Biochemist: The target is a blue (type 1) copper domain-containing protein from Methanomicrobia, with this sequence: MVAITLTAEGMAFDTKEITVPAGSPVEMTFENRDTGVPHNFALYRDSSAAEKFFAGEVITGPKTVTYTFTAPSGKGRFFFRCDVHPKMMTGAFVTT

The starting nanobody, numbered sequentially along its chain, is: QVQLQESGGGLVQAGGSLRLSCAASGSIYIINVMGWYRQAPGKEREFVATITIDGITDYADSVKGRFTISRDNAKNTVYLQMNSLKPEDTAVYYCAVFARRVSNPDDWSPYWGQGTQVTVSS

The predicted pose of the binder on its target:
């Protein structure tokens, strides 16, 4: 189980890149610090969002939840975003 | 303090248009993101539209093609042009800004307006 944290604050994630071993089980602590604003974390193959690996429940801040998912099994660079704010809240999910 | 002044709400028939505006004032260093959220009675507040200082926009799927967000950076004012209004657009519309204050430039905090009622009759 790979434990990671991700924070949404100021309409931004606290990181632009997350790195985990390919195929690893992930436990993400997701904290939304934006009072009154909905956010989530969702993971896709690329920015088209056509292939979804995970989409967390949308939470309205301030709130913290745990998301559990399996990282993509192949090594590569994948796309994560907030599904509520898909153009302004994005990053890379890298598997090694 | 950051103050938000919303205007432009009201009653309109289905198919009609309204233009909302929200001006931010006070001890503001910079406003990176401005936006609109709405809440109908008995429902959770939902996203409508946001715009960055550089003009990047996001819209909720339910309003794409009907609503247009814009901002005037010199006036710290955000606008929402709402066309082809439907009864399901009825809600209190809240302005939100993500700003750094002069006194606290390291933190972004959302600041919320008091809301303006939009009512769309069939």
């Amino acid at each position: 189980m790979v434990a990671i944290t991700l924070t949404a604050e100021g309409m931004a994630f606290d990181t632009k890149e997350i790195t985990v071993p390919a195929g690893s089980p992930v436990e993400m602590t997701f904290e939304n610090r934006d009072t009154g604003v909905p956010h989530n974390f969702a993971l896709y193959r690329d920015s088209s969002a056509a292939e979804k690996f995970f989409a967390g429940e949308v939470i309205t801040g301030p709130k913290t939840v745990t998301y559990t998912f399996t990282a993509p099994s192949g090594k590569g660079r994948f796309f994560f975003r907030c599904d509520v704010h898909p153009k302004m809240m994005t990053g890379a999910f890298v598997t090694t | 303090q950051v103050q938000l002044q919303e205007s432009g709400g009201g009653l309109v028939q289905a198919g009609g248009s309204l233009r909302l505006s929200c001006a931010a004032s006070g001890s503001i260093y910079i406003i990176n993101v401005m936006g609109w959220y709405r809440q109908a009675p008995g429902k959770e507040r939902e996203f409508v539209a946001t715009i960055t200082i550089d003009g990047i926009t996001d819209y909720a799927d339910s309003v794409k093609g009907r609503f247009t967000i814009s901002r005037d950076n010199a006036k710290n004012t955000v606008y929402l042009q709402m066309n082809s209004l439907k009864p399901e657009d009825t809600a209190v519309y809240y302005c939100a800004v993500f700003a750094r204050r002069v006194s606290n430039p390291d933190d972004w905090s959302p600041y919320w307006g008091q809301g303006t009622q939009v009512t769309v009759s069939s």

Structural biologist: All structures and outcomes here are computed, not measured by experiment.

Biochemist: If the P110D variant were built, would it beat the starting design at binding the target?

Structural biologist: Probably not; it is predicted to fall far short. P110, in the binder's CDR3, rests against target D34, T35 and V37, and with aspartate there no reliable binding pose emerges. A negative charge plausibly sits badly between an acid and a hydrophobic valine.

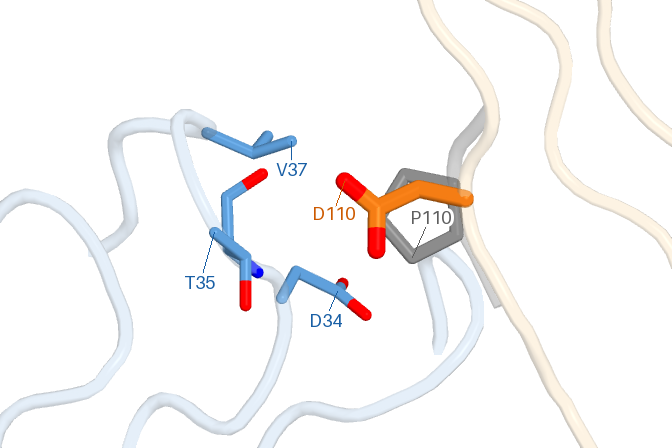
P110D overlaid on the earlier pose near target D34, T35 and V37, with the old side chain gray, the new one orange and target residues blue. Only one of the repeated predictions is pictured each time, with dashes for its possible hydrogen bonds; some don't hold up in repeat predictions, and the text doesn't count them.

Biochemist: Would taking I56F with T57R improve our hit?

Structural biologist: No, a large predicted setback. In CDR2, I56 grazes target K87 and M88, while T57 makes a backbone hydrogen bond to K87. The variant has no dependable placement. Arginine might repel that lysine, or phenylalanine might crowd it; the swaps can't be separated.

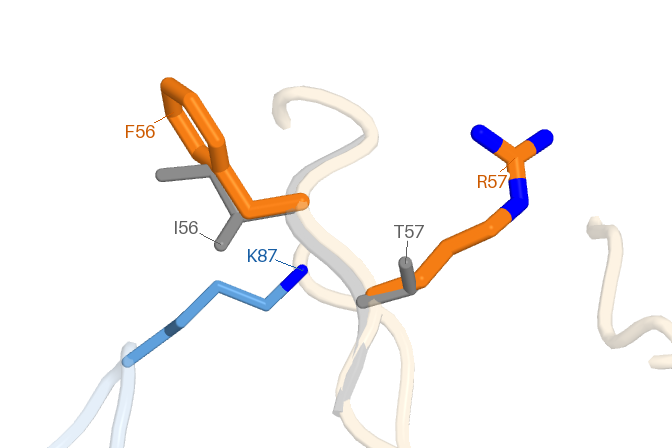
I56F and T57R overlaid on the earlier pose, beside target K87.

Biochemist: Might N32K with P110V make this a weaker binder?

Structural biologist: Not weaker; predicted to be much stronger, and it becomes the running best. Binder position 32, in CDR1, has no consistent contact before or after. V110 keeps target D34 and V37 but lets go of T35. Valine's compact hydrocarbon should suit that spot, but the contacts don't explain the gain, and neither swap can claim it alone.

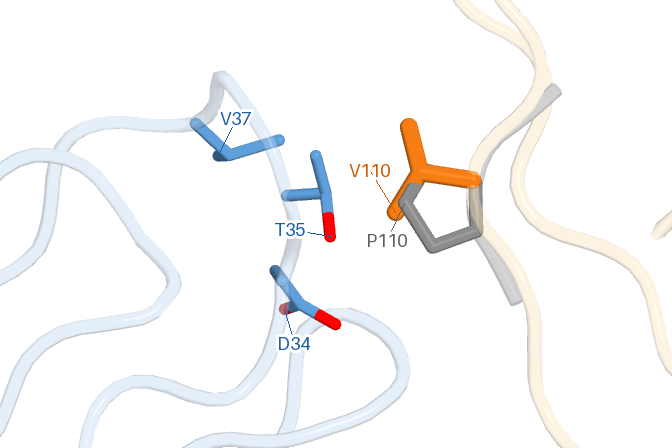
P110V with target D34, T35 and V37.

Biochemist: Does D58K with V110A improve or worsen binding?

Structural biologist: It worsens predicted binding greatly, leaving no convincing pose. D58, in CDR2, lies along the target loop from H85 to M88 and hydrogen-bonds to the backbone of K87 and M88. Lysine can't accept such bonds, and alanine offers less surface to target D34 and V37. Either could matter.

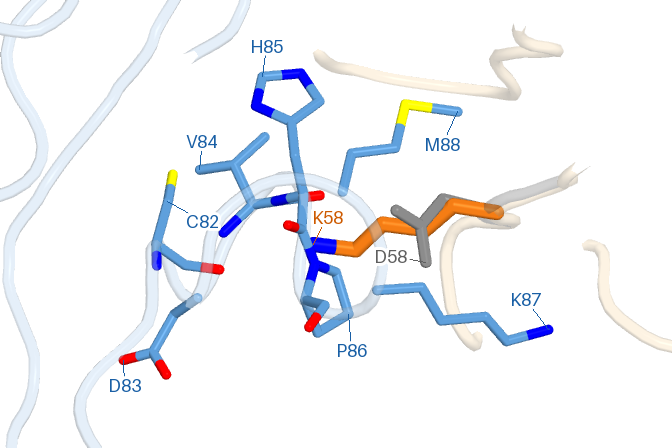
D58K overlaid on the earlier pose, with target residues C82 through M88.

Biochemist: Would a variant with D58Y and V110A beat the running best?

Structural biologist: Probably not; it should fall far short, again without a trustworthy pose. Tyrosine puts a bulky ring where a short carboxylate meets the target's backbone. With V110A also present, though, the cause is ambiguous.

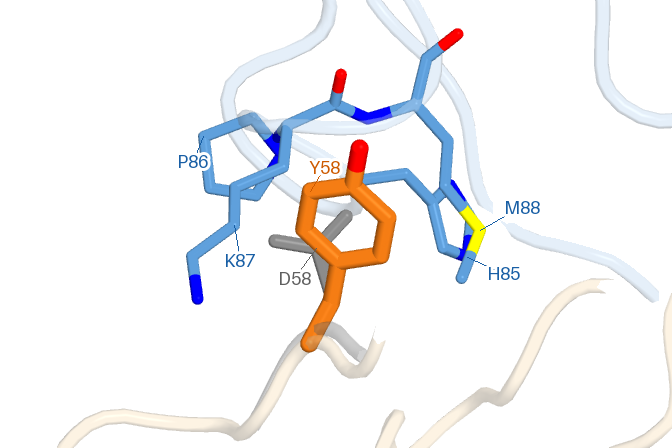
D58Y overlaid on the earlier pose, with target H85, P86, K87 and M88.

Biochemist: Would adopting T52I and F98R be an improvement?

Structural biologist: No, a major setback in the prediction, with no settled binding mode. T52, in CDR2, touches target M88, and F98, in CDR3, covers target G10, M11, D34 and V37. Burying arginine on that largely nonpolar patch could be costly, although isoleucine may contribute too.

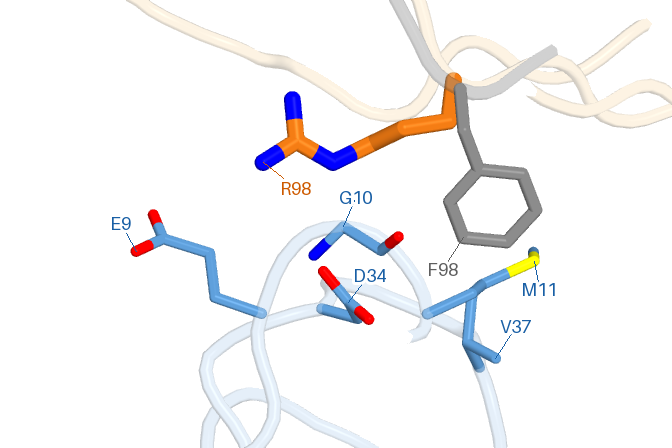
F98R with target E9, G10, M11, D34 and V37.

Biochemist: I wonder whether D58N alone weakens the binder.

Structural biologist: Yes, it is predicted to be far weaker. N58 retains only target P86, losing the hydrogen bonds to K87 and M88, and binder T57 loses its bond to K87 too. Asparagine is nearly aspartate's size, so I infer that the charged carboxylate matters, as a strong acceptor for backbone NH groups.

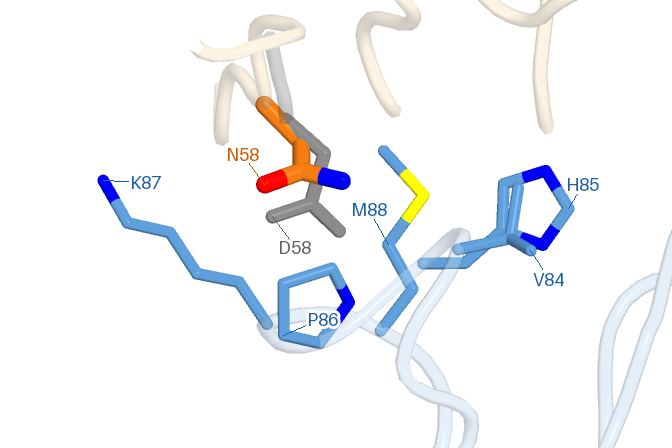
D58N with target V84 through M88.

Biochemist: Can you tell me whether F98Y helps or hurts?

Structural biologist: It hurts predicted binding. Y98 touches target E9 and G10 but gives up M11, D34 and V37. Binder W108 loses E9 and G10, and T57 its bond to the target's K87. The added hydroxyl may be hard to accommodate, displacing the ring.

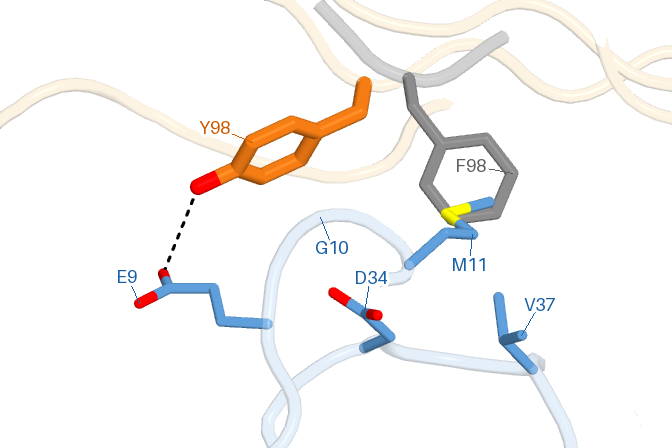
F98Y with target E9, G10, M11, D34 and V37.

Biochemist: Supposing D58F were built, would it outdo the running best?

Structural biologist: Probably not; it is expected to trail badly, and no credible complex forms. Phenylalanine is bulky and has no side-chain acceptor to replace aspartate's bonds to the backbone of target K87 and M88.

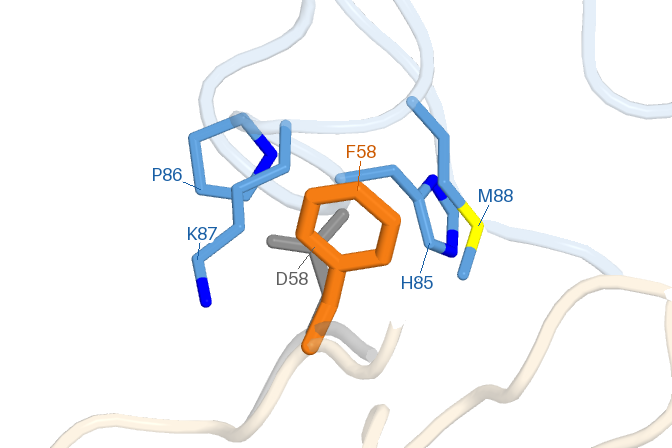
D58F overlaid on the earlier pose, with target H85 through M88.

Biochemist: Would switching to T50N with F98L improve our hit?

Structural biologist: No, a large computed setback. Binder position 50, in CDR2, still touches target M88, but L98 keeps only G10 of phenylalanine's partners. Binder V33 gains M88 while D58 stops resting against it, and W108 loses target E9 and G10. Losing M11 at position 98 may hurt, but the swaps come together.

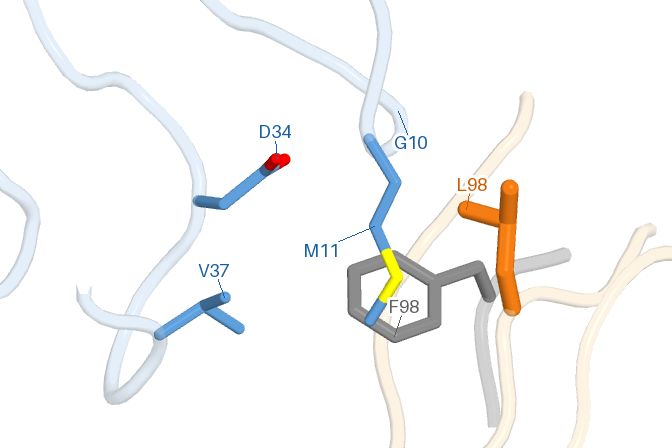
F98L with target G10, M11, D34 and V37.

Biochemist: Does T50P make it a weaker binder?

Structural biologist: Yes, much weaker by prediction. P50 still meets target M88, yet binder D58 loses contact with H85 and M88, including its hydrogen bond to M88. Proline's rigid ring and missing backbone NH may distort the strand that supports D58.

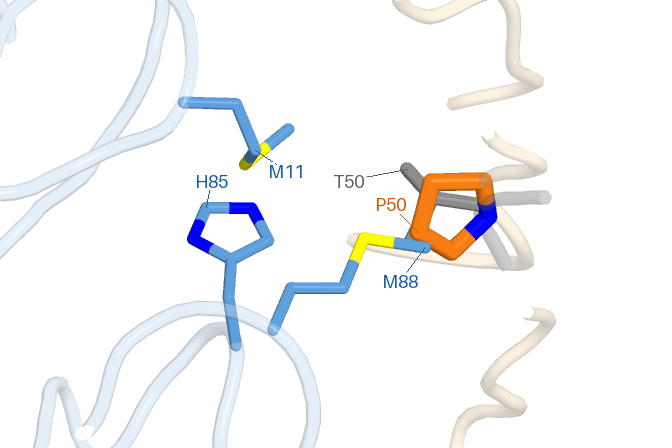
T50P with target M11, H85 and M88.

Biochemist: Does F98V improve or worsen binding?

Structural biologist: It improves predicted binding and becomes the running best. V98 holds target G10 and M11, releasing D34 and V37. Binder K32 now hydrogen-bonds to G10's backbone, V33 reaches M88, and framework Y37 reaches M11. Meanwhile, binder T50 and D58 stop leaning on M88, and W108 leaves E9. The smaller side chain may let its neighbors settle closer while itself keeping M11, which tyrosine and leucine do not.

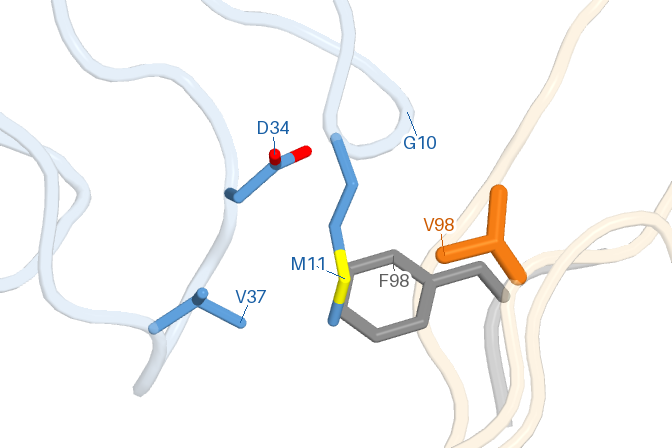
F98V with target G10, M11, D34 and V37.

Biochemist: If D58Y were built on its own, would it beat the running best?

Structural biologist: Probably not; the prediction puts it far behind, with no reliable pose. V110 is intact this time, so tyrosine alone suffices for the loss, presumably because it can't reproduce aspartate's close fit to the target's H85 to M88 loop.

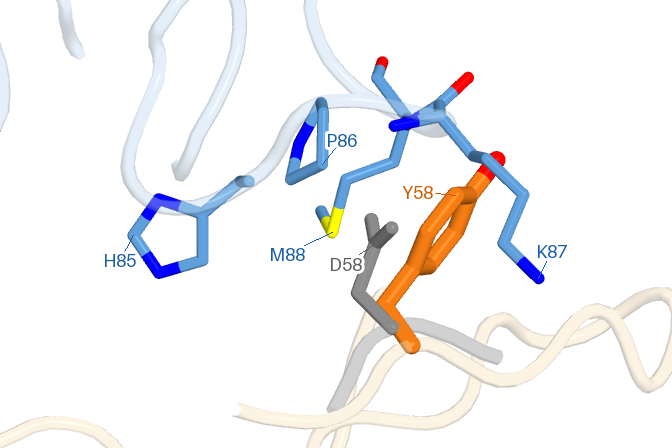
D58Y overlaid on the earlier pose, beside target H85, P86, K87 and M88.

Biochemist: Would K32N with D58E be a step forward?

Structural biologist: No, a large predicted step back. N32 loses lysine's contact and hydrogen bond with target G10. E58 keeps aspartate's contacts and bonds, but the pose shifts, with binder T52 leaving M88 and I56 leaving K87. Glutamate's extra length might push CDR2 away, though K32N could also be responsible.

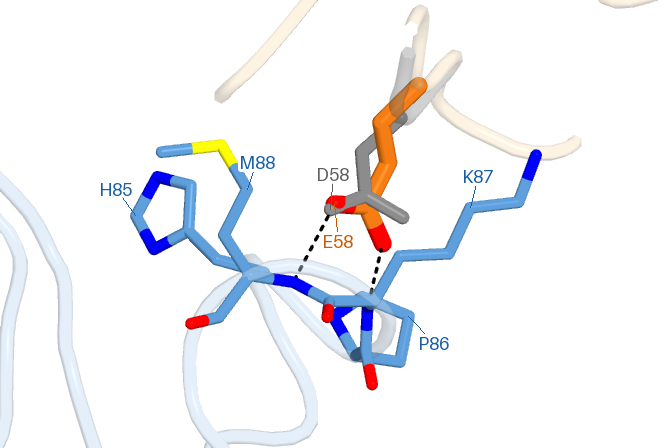
D58E with target H85 through M88.

Biochemist: Could you tell me if K32Y weakens the binder?

Structural biologist: Yes, severely in the prediction, which finds no firm placement. K32 lies against target G10 and bonds to its backbone. A broad, stiff ring may not fit where a flexible lysine does.

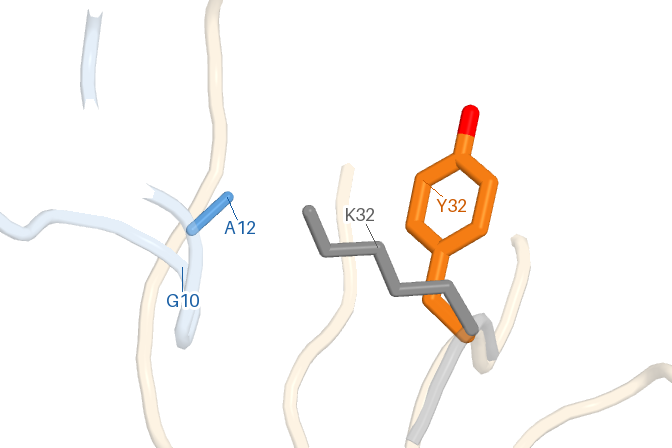
K32Y overlaid on the earlier pose, with target G10 and A12.

Biochemist: Is W108N better or worse for binding?

Structural biologist: Better, as modelled, so it is the new running best. Both side chains at this CDR3 position only brush target E9 and G10. Binder Y37 gains contact with target V37, while K32 loses its bond to G10, which suggests that bond is dispensable. A small polar residue may suit this edge, but the contacts don't clearly explain the gain.

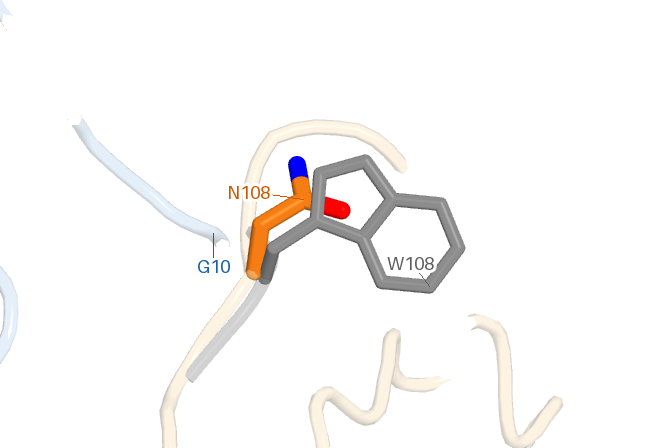
W108N beside target G10.

Biochemist: Assuming V110Y were built, would it beat the running best?

Structural biologist: Probably not; it is predicted to fall far short, without a believable pose. Valine fits against target D34 and V37, and tyrosine is likely too large for that space.

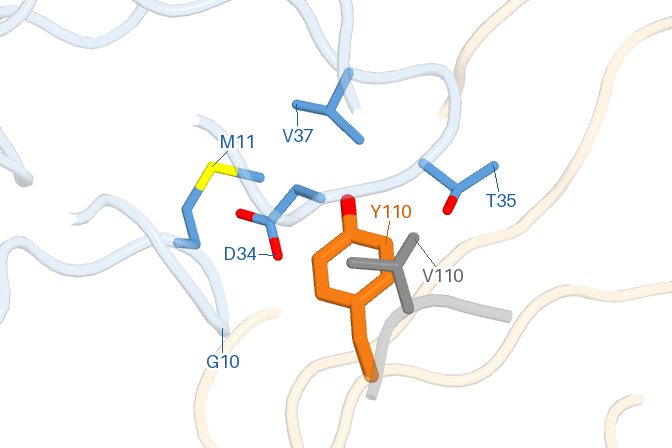
V110Y overlaid on the earlier pose, with target G10, M11, D34, T35 and V37.

Biochemist: Would D58L improve our hit?

Structural biologist: No, a large predicted setback, with no dependable complex. Leucine roughly shares aspartate's branched shape but can't hydrogen-bond to the backbone of target K87 and M88, so shape alone seems insufficient.

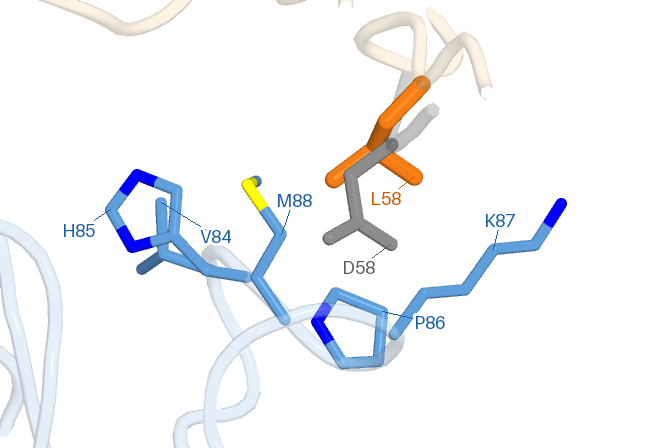
D58L overlaid on the earlier pose, with target V84 through M88.

Biochemist: Which design comes out best overall?

Structural biologist: The one carrying N32K, F98V, W108N and P110V. It is predicted to bind far better than the start, with a confidently modelled interface: QVQLQESGGGLVQAGGSLRLSCAASGSIYIIKVMGWYRQAPGKEREFVATITIDGITDYADSVKGRFTISRDNAKNTVYLQMNSLKPEDTAVYYCAVVARRVSNPDDNSVYWGQGTQVTVSS

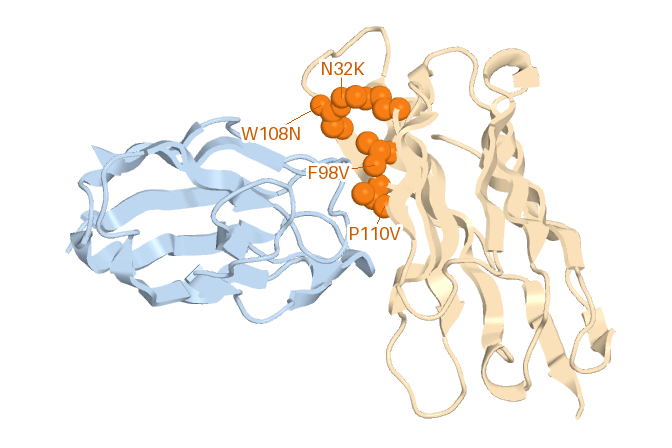
The final complex, target pale blue and binder pale orange, with side chains that differ from the start as orange spheres.

Biochemist: What does this target want from a binder?

Structural biologist: The predictions favor aspartate at binder position 58, bonding to the backbone of target K87 and M88, with T52, I56 and T57 alongside on the same loop. They favor compact hydrophobic side chains in CDR3: V98 against target G10 and M11, and V110 against D34 and V37. At peripheral position 108, asparagine does better than tryptophan.

The rest of the modelled interface rests on residues that no swap tests. Binder V33 touches target M11 and M88. In the framework, Y37 meets target M11, V37 and P38 and hydrogen-bonds to H85; F47 covers V84 and H85; and W112 lies against G36 and V37 while bonding to T35's backbone.

The predictions argue against replacing binder D58, even with asparagine, and against proline at 50, tyrosine at 32, 98 or 110, and aspartate at 110.